Researcher: How does an antibody grip a surface where greasy side chains lie among charges of both signs? Burying the former pays, while burying the latter costs unless they find partners. The target is an EF-Tu/IF-2/RF-3 family GTPase from Gammaproteobacteria, possibly a single domain.

Target sequence: IPEPERAIDKPFLMPVEDVFSISGRGTVVTGRIERGVIKVGDEIEIVGIRPVQKTTVTGVEMFRKLLDQGQAGDNAGLLLRGTKLD

Starting antibody Fv: VH: QVQLQETGGGLVQPGGSMKISCVTSGFLFKNLTSSWVRQSPGKGLEWVAEILIKLQGYTTYYAPSVKGRFTVSRDDSQNMVYLQMNNLRAEDTGIYYCAQYPLFSRGMEYWGQGTTVTVSS VL: DIVLTQTPLTLPVSPGQRATISCRASQSLLYNSYNALNWYQQKPGQPPKLLVHAASNLESGVPARFSGSGSGTDFTLTIHPVEPEDFATYYCQQSLDYPWTFGGGTKLEIK

Predicted structure:
């Protein structure tokens, strides 16, 4: 019986539910991670705006815990390096 | 720019109930964890309760000294946080501050001016 | 509960001098590479003001004469040089485990 592909084995995707800035720290995006794994230090693409932006994840937080990574099924905040999203 | 204002304090008898409120200006409120911190005259600060954001299921936490008697809640559509205080005791007397912070911060970045609750006969 | 012990209770200093305030935790506040220890300033009749988060990170708008240091169980807030507006009470606070707890405070007084 073939094993089904698990959501964590797929490329990272998190639909963004909210965006806000923290003075002196960067931009936070929140949402539920649908696929893959995200780690502090990873580069991600922000899709659905023009131009497509790349940035580095500098923090992962879920349920009051600062973590070095998040995965499919998690409700997470991601701290992003760079300018405020429009 | 986040500004907080507490209301609803006053005099209440032991065993009584009181509800205090905090209004937050700005759209950032829905992404701020909101805490209540109290301070009695001549004493330091005591964290009382907090309510997390929608992403975190609006989960609530309470100090042992108030658990079972106090209930924290929020209304993101009105930018309001509430603290329902039941079975009040003299030791609950103090200035109650609304204090809030975003994800990735554990320090309380935004504070109101406080509202005074006095529990006395 | 995590107990935070601040020393000294009262710290007389003259403007221009260095003030050093200590906070000791009853258990390590280190979580991964993050120290869950914050510092607040409070002046009479005002709410606390966050100065430092995560032991050493100054909040936006806080003068560079403030610095936080330490890790694990021993933390320090340093003010150098002390300015007249710095006379206030300073609190440490841990955000590692519920309930969040504060130190007893250190009152910085003019000498």
């Amino acid at each position: 019986i073939p094993e089904p592909e698990r959501a964590i084995d797929k490329p990272f995707l998190m639909p963004v539910e909210d965006v806000f800035s923290i003075s002196g720290r960067g931009t936070v995006v929140t949402g539920r991670i649908e696929r893959g794994v995200i780690k502090v230090g990873d580069e991600i693409e922000i899709v659905g705006i023009r131009p497509v932006q790349k940035t580095t994840v500098t923090g992962v937080e879920m349920f009051r815990k600062l973590l070095d990574q998040g995965q499919a099924g998690d409700n997470a905040g991601l701290l992003l390096r760079g300018t405020k999203l429009d | 720019q986040v500004q907080l204002q507490e209301t609803g304090g006053g005099l209440v008898q032991p065993g009584g109930s009181m509800k205090i409120s905090c209004v937050t200006s700005g759209f950032l409120f829905k992404n701020l964890t909101s805490s209540w911190v109290r301070q009695s005259p001549g004493k330091g600060l005591e964290w009382v309760a907090e309510i997390l954001i929608k992403l975190q299921g609006y989960t609530t936490y309470y100090a042992p000294s108030v658990k079972g008697r106090f209930t924290v809640s929020r209304d993101d559509s009105q930018n309001m946080v509430y603290l329902q205080m039941n079975n009040l005791r003299a030791e609950d007397t103090g200035i109650y501050y609304c204090a809030q912070y975003p994800l990735f911060s554990r320090g309380m970045e935004y504070w109101g001016q406080g509202t005074t609750v006095t529990v006395s006969s | 509960d995590i107990v935070l012990t601040q020393t000294p209770l009262t710290l007389p200093v003259s403007p221009g001098q260095r003030a050093t305030i200590s906070c000791r935790a009853s258990q390590s506040l280190l979580y991964n590479s993050y120290n869950a220890l914050n510092w607040y300033q409070q002046k009479p009749g005002q709410p606390p003001k966050l100065l430092v988060h995560a032991a050493s990170n100054l909040e936006s708008g806080v003068p560079a004469r403030f610095s936080g240091s330490g890790s694990g169980t021993d933390f320090t807030l340093t003010i150098h040089p002390v300015e007249p507006e710095d006379f206030a009470t300073y609190y440490c606070q841990q955000s590692l485990d519920y309930p969040w707890t504060f130190g007893g405070g250190t009152k910085l007084e003019i000498k």

Modeller: The structures and the effect of each edit are inferred by computation, not measured. HC and LC mark the antibody's heavy and light chains, each numbered sequentially; unprefixed residues are the target's.

Researcher: True or false: relative to the start, LC N32E would favor binding.

Modeller: False; it is predicted to disfavor binding. LC N32, in CDR-L1, hydrogen-bonds to the backbone of L66. Glutamate leaves the complex without a reliable pose, perhaps because it cannot donate that bond.

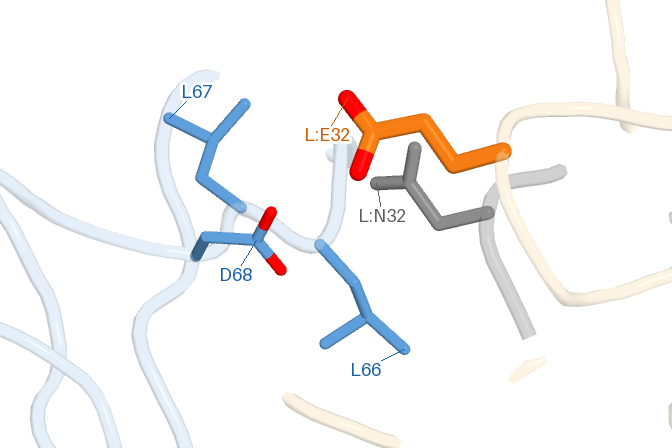
LC N32E near L66, L67 and D68, with the old side chain gray, the new one orange and target residues blue. Only one of the repeated predictions is pictured each time, with dashes for its possible hydrogen bonds; the text goes by what most predictions agree on, which may be fewer bonds.

Researcher: Hypothetically, would HC F104I make binding worse or better?

Modeller: Worse, by prediction. HC F104, in CDR-H3, nestles among V28, G59, V60, E61, L66, G77, L78 and L79, while making backbone hydrogen bonds with R25 and E61. With isoleucine the placement becomes uncertain; a smaller, branched group probably fills this pocket poorly.

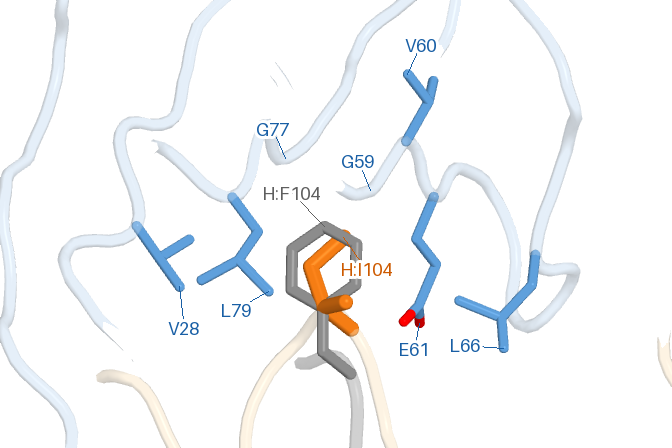
HC F104I among V28, V60, L66 and L79.

Researcher: Frankly, is HC R106Q bad news for binding?

Modeller: No, the predicted news is neutral. HC R106, in CDR-H3, forms a salt bridge with E61 and bonds to the backbone of R64, but sits near that residue's positive charge. Glutamine only grazes L66, so lost attraction and relieved repulsion may cancel.

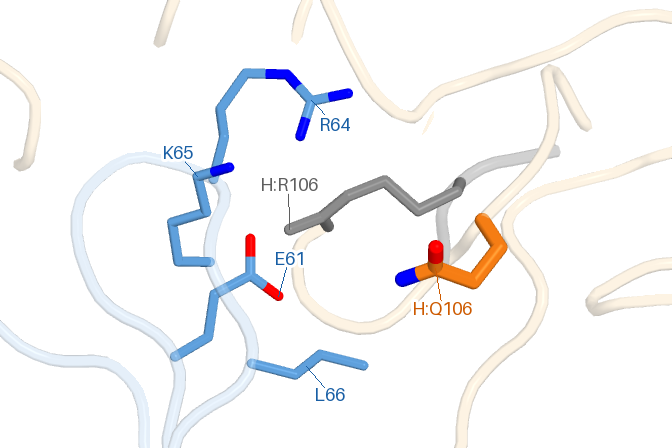
HC R106Q beside E61, R64 and L66.

Researcher: Would dropping HC E50Y mean missing a better binder?

Modeller: No, modelled binding is about the same. HC E50, in CDR-H2, pairs with R64, whereas tyrosine finds no lasting partner. HC R106 also loses its bonds to E61 and R64 and nears the like-charged R25, and LC Y34 leaves L66. The contacts don't explain why this costs so little.

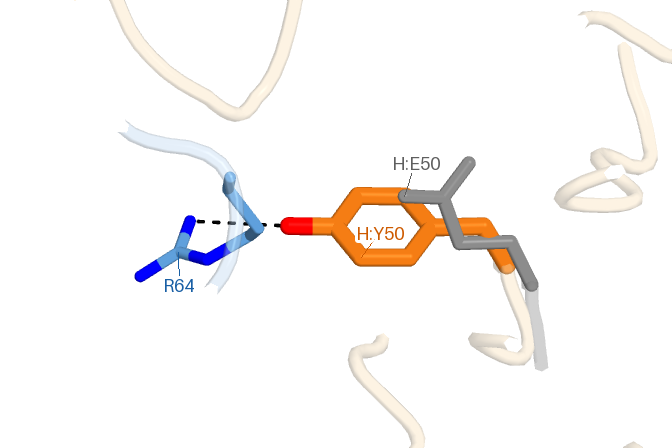
HC E50Y beside R64.

Researcher: True or false: HC F104Y would improve on the best design so far.

Modeller: False; predicted binding falls. The phenylalanine's snug fit gives way to an unresolved pose. Tyrosine adds only a hydroxyl, suggesting that the pocket lacks room or a partner for it.

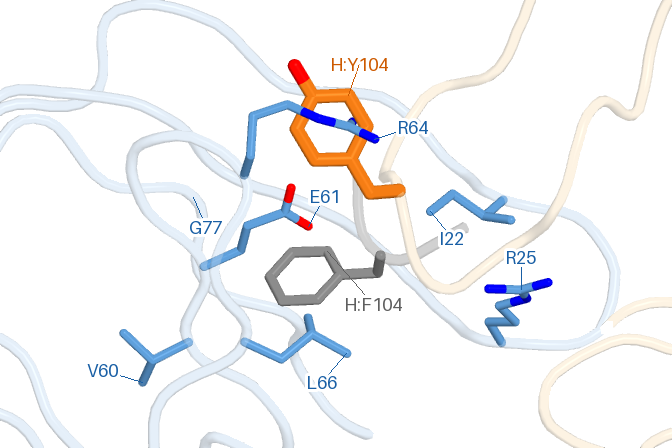
HC F104Y, laid onto the earlier design's pose, near V60, E61, L66 and G77.

Researcher: Would HC P102E make this a worse binder or a better one?

Modeller: A worse one, as modelled. HC P102, in CDR-H3, rests against F20 and I22, and the glutamate variant has no dependable placement. Charge probably suits that greasy patch badly, and proline may also shape the loop.

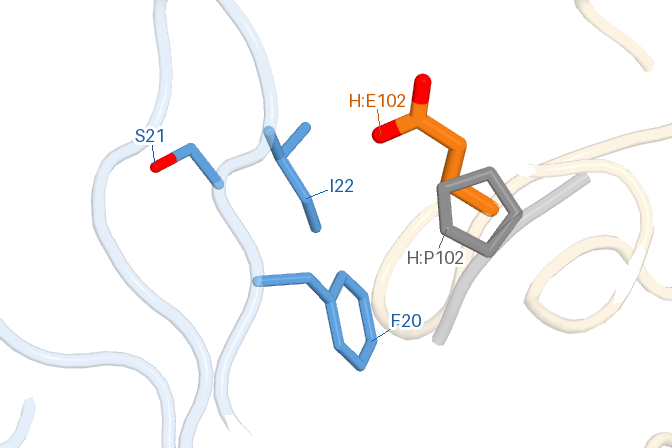
HC P102E near F20, S21 and I22.

Researcher: Is HC L55H bad news?

Modeller: No, expected binding holds level. In CDR-H2, histidine covers T30, G31, N75 and A76 just as leucine does, and HC L103 gains contact with F20. This partly polar patch seems to accept either.

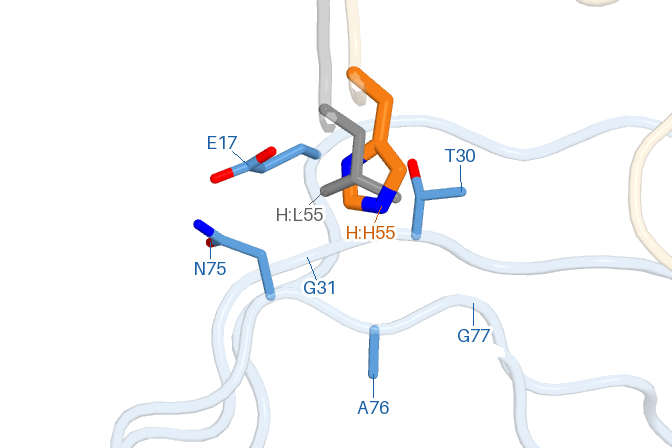
HC L55H against T30, G31, N75 and A76.

Researcher: If I leave out HC L103I, do I miss a better binder?

Modeller: No, it is predicted to bind similarly. HC L103, in CDR-H3, touches E61, and isoleucine also reaches F20 and V28. Extra contacts need not mean a gain.

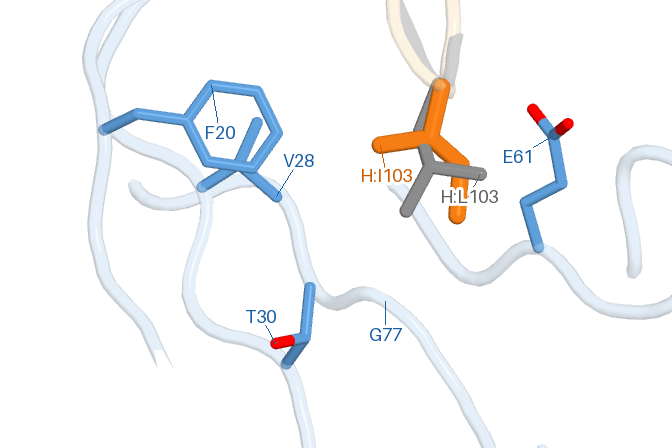
HC L103I near F20, V28 and E61.

Researcher: True or false: HC F104Q would favor binding.

Modeller: False; computed binding declines. Glutamine replaces the buried ring with a flexible polar group, and no trustworthy pose emerges. Together with the isoleucine and tyrosine rounds, this suggests a pocket suited to a flat, wholly nonpolar ring.

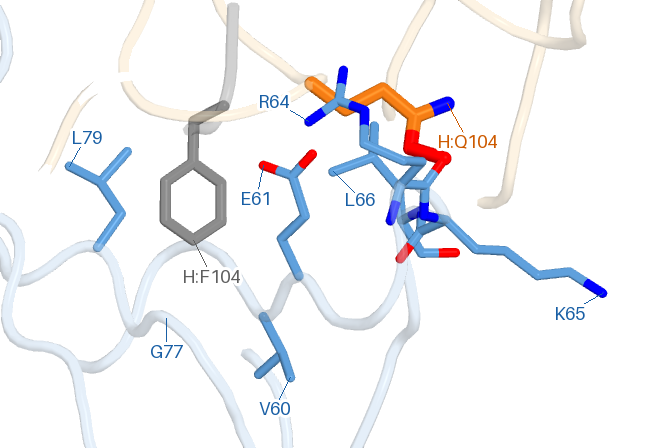
HC F104Q among V60, E61, L66 and L79.

Researcher: Hypothetically, is binding worse or better with LC H53D?

Modeller: Better, by prediction. This framework histidine lies against R25 and hydrogen-bonds to it. Aspartate makes a salt bridge instead, joining LC E59 at that arginine, and a full negative charge is plausibly the better match. The best design so far now carries LC H53D.

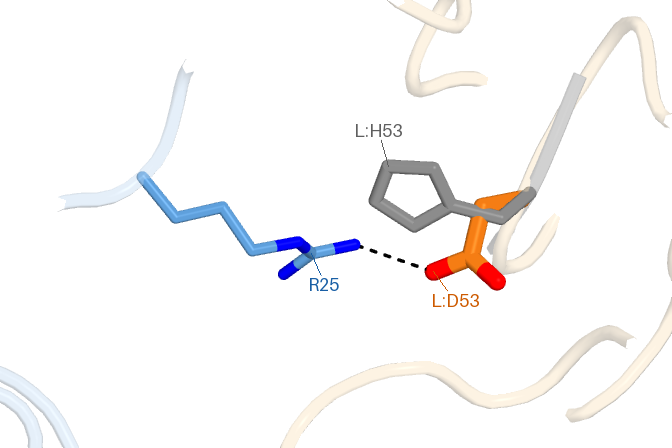
LC H53D beside R25.

Researcher: On that background, is HC R106S bad news?

Modeller: Yes, predicted binding suffers. Here the arginine pairs with E61, bonds to the R64 backbone and leans on L66, while serine merely brushes R64. Since glutamine is tolerated on the earlier background, reach and polarity may matter more than charge.

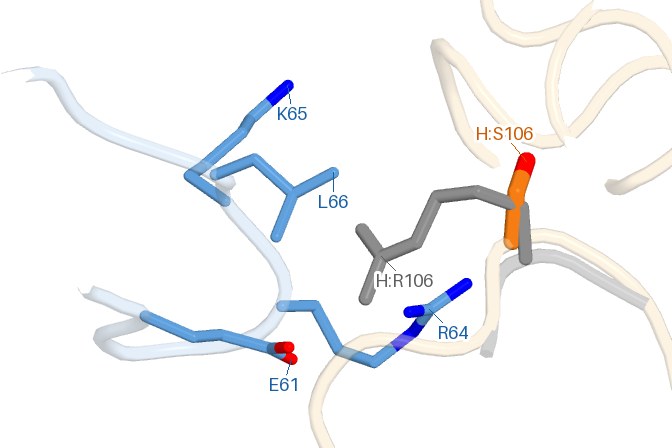
HC R106S near E61, R64 and L66.

Researcher: Would dropping HC N31G cost me a better binder?

Modeller: No, drop it; modelled binding declines. HC N31, in CDR-H1, hydrogen-bonds to D18 and rests on F20. Glycine hardly reaches F20, and the neighboring HC K30 loses its salt bridge to D18, so the asparagine may organize this edge of the interface.

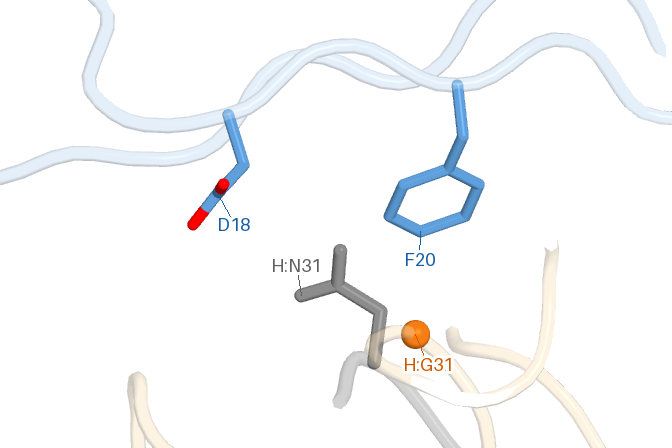
HC N31G beside D18 and F20.

Researcher: True or false: HC R106L would favor binding relative to the best design so far.

Modeller: False; it is expected to weaken binding. Leucine keeps the L66 contact but cannot bond to E61 or the R64 backbone. HC E50 regains a salt bridge with R64, apparently too little compensation. Nonpolar bulk alone seems insufficient here.

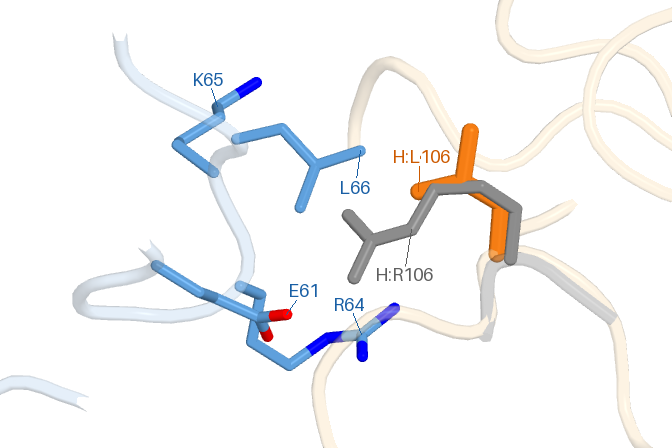
HC R106L near E61, R64 and L66.

Researcher: Would LC A36Y make binding worse or better?

Modeller: Far better, as predicted. LC A36, in CDR-L1, has no consistent contact with the target. Tyrosine stretches out to lie against K65 and hydrogen-bond to the L66 backbone. Its ring probably covers the lysine's hydrocarbon stem while its hydroxyl satisfies an exposed backbone group. This edit is carried forward too.

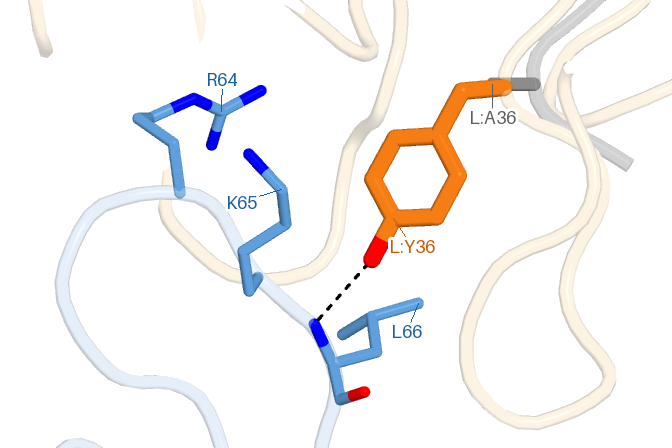
LC A36Y beside R64, K65 and L66.

Researcher: Plainly, is HC Q56N bad news?

Modeller: No, good news: computed binding rises, and the edit stays. Both amides rest against F63 from CDR-H2, and HC Y101 actually loses its hydrogen bond to R64. The shorter side chain may settle more easily, but the contacts don't account for the gain.

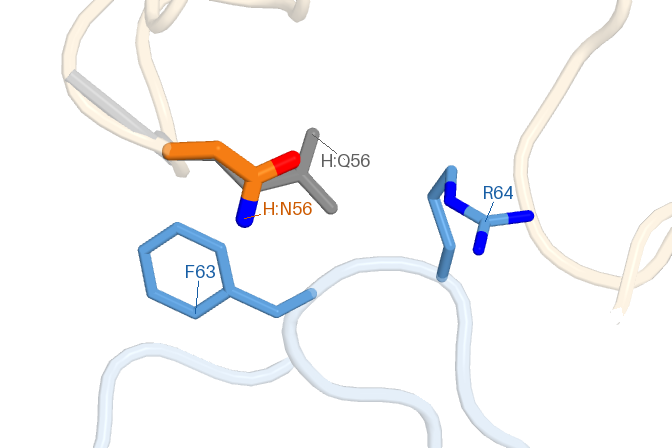
HC Q56N near F63 and R64.

Researcher: Would leaving LC L96F off the panel mean missing a better binder?

Modeller: No, predicted binding is about the same, so leucine stays. This CDR-L3 position makes a backbone hydrogen bond with K65 either way, which may explain its tolerance. HC R106 gains contact with R64, to no evident benefit.

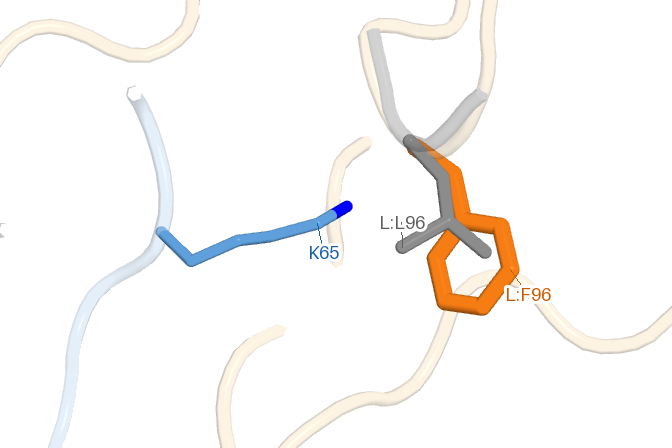
LC L96F beside K65.

Researcher: Which design is best overall?

Modeller: The one carrying LC H53D + LC A36Y + HC Q56N. It is predicted to bind far better than the start, with a confidently modelled interface.

Final sequence: VH: QVQLQETGGGLVQPGGSMKISCVTSGFLFKNLTSSWVRQSPGKGLEWVAEILIKLNGYTTYYAPSVKGRFTVSRDDSQNMVYLQMNNLRAEDTGIYYCAQYPLFSRGMEYWGQGTTVTVSS VL: DIVLTQTPLTLPVSPGQRATISCRASQSLLYNSYNYLNWYQQKPGQPPKLLVDAASNLESGVPARFSGSGSGTDFTLTIHPVEPEDFATYYCQQSLDYPWTFGGGTKLEIK

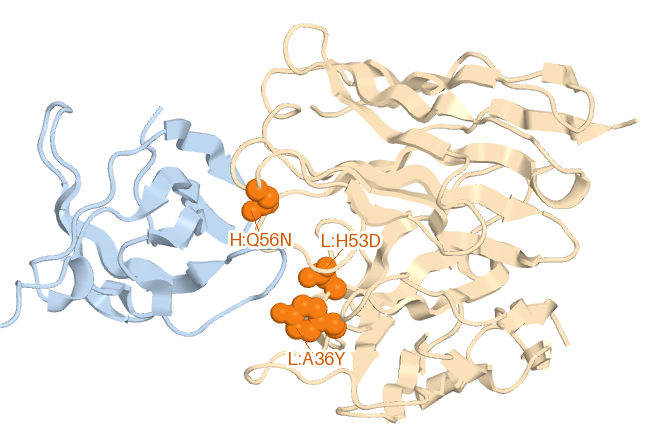
The whole final complex, target pale blue and binder pale orange, with LC H53D + LC A36Y + HC Q56N as orange spheres.

Researcher: What does this target want from a binder?

Modeller: The predictions favor a nonpolar center ringed by matched polar groups. At the center, HC F104 fills the pocket lined by V28, V60, L66 and L79, and HC P102 covers I22. Around it, they favor acidic LC D53 alongside LC E59 at R25, the ring of LC Y36 against K65, and hydrogen bonds from LC Y36 and LC N32 to the L66 backbone. They also favor small amides, HC N31 at D18 and HC N56 at F63, and a long polar side chain such as HC R106 near E61.

They argue against isoleucine, tyrosine or glutamine in place of HC F104, glutamate at HC P102 or LC N32, glycine at HC N31, and serine or leucine at HC R106. HC E50, HC L55, HC L103 and LC L96 each tolerate the replacement tried, without predicted gain.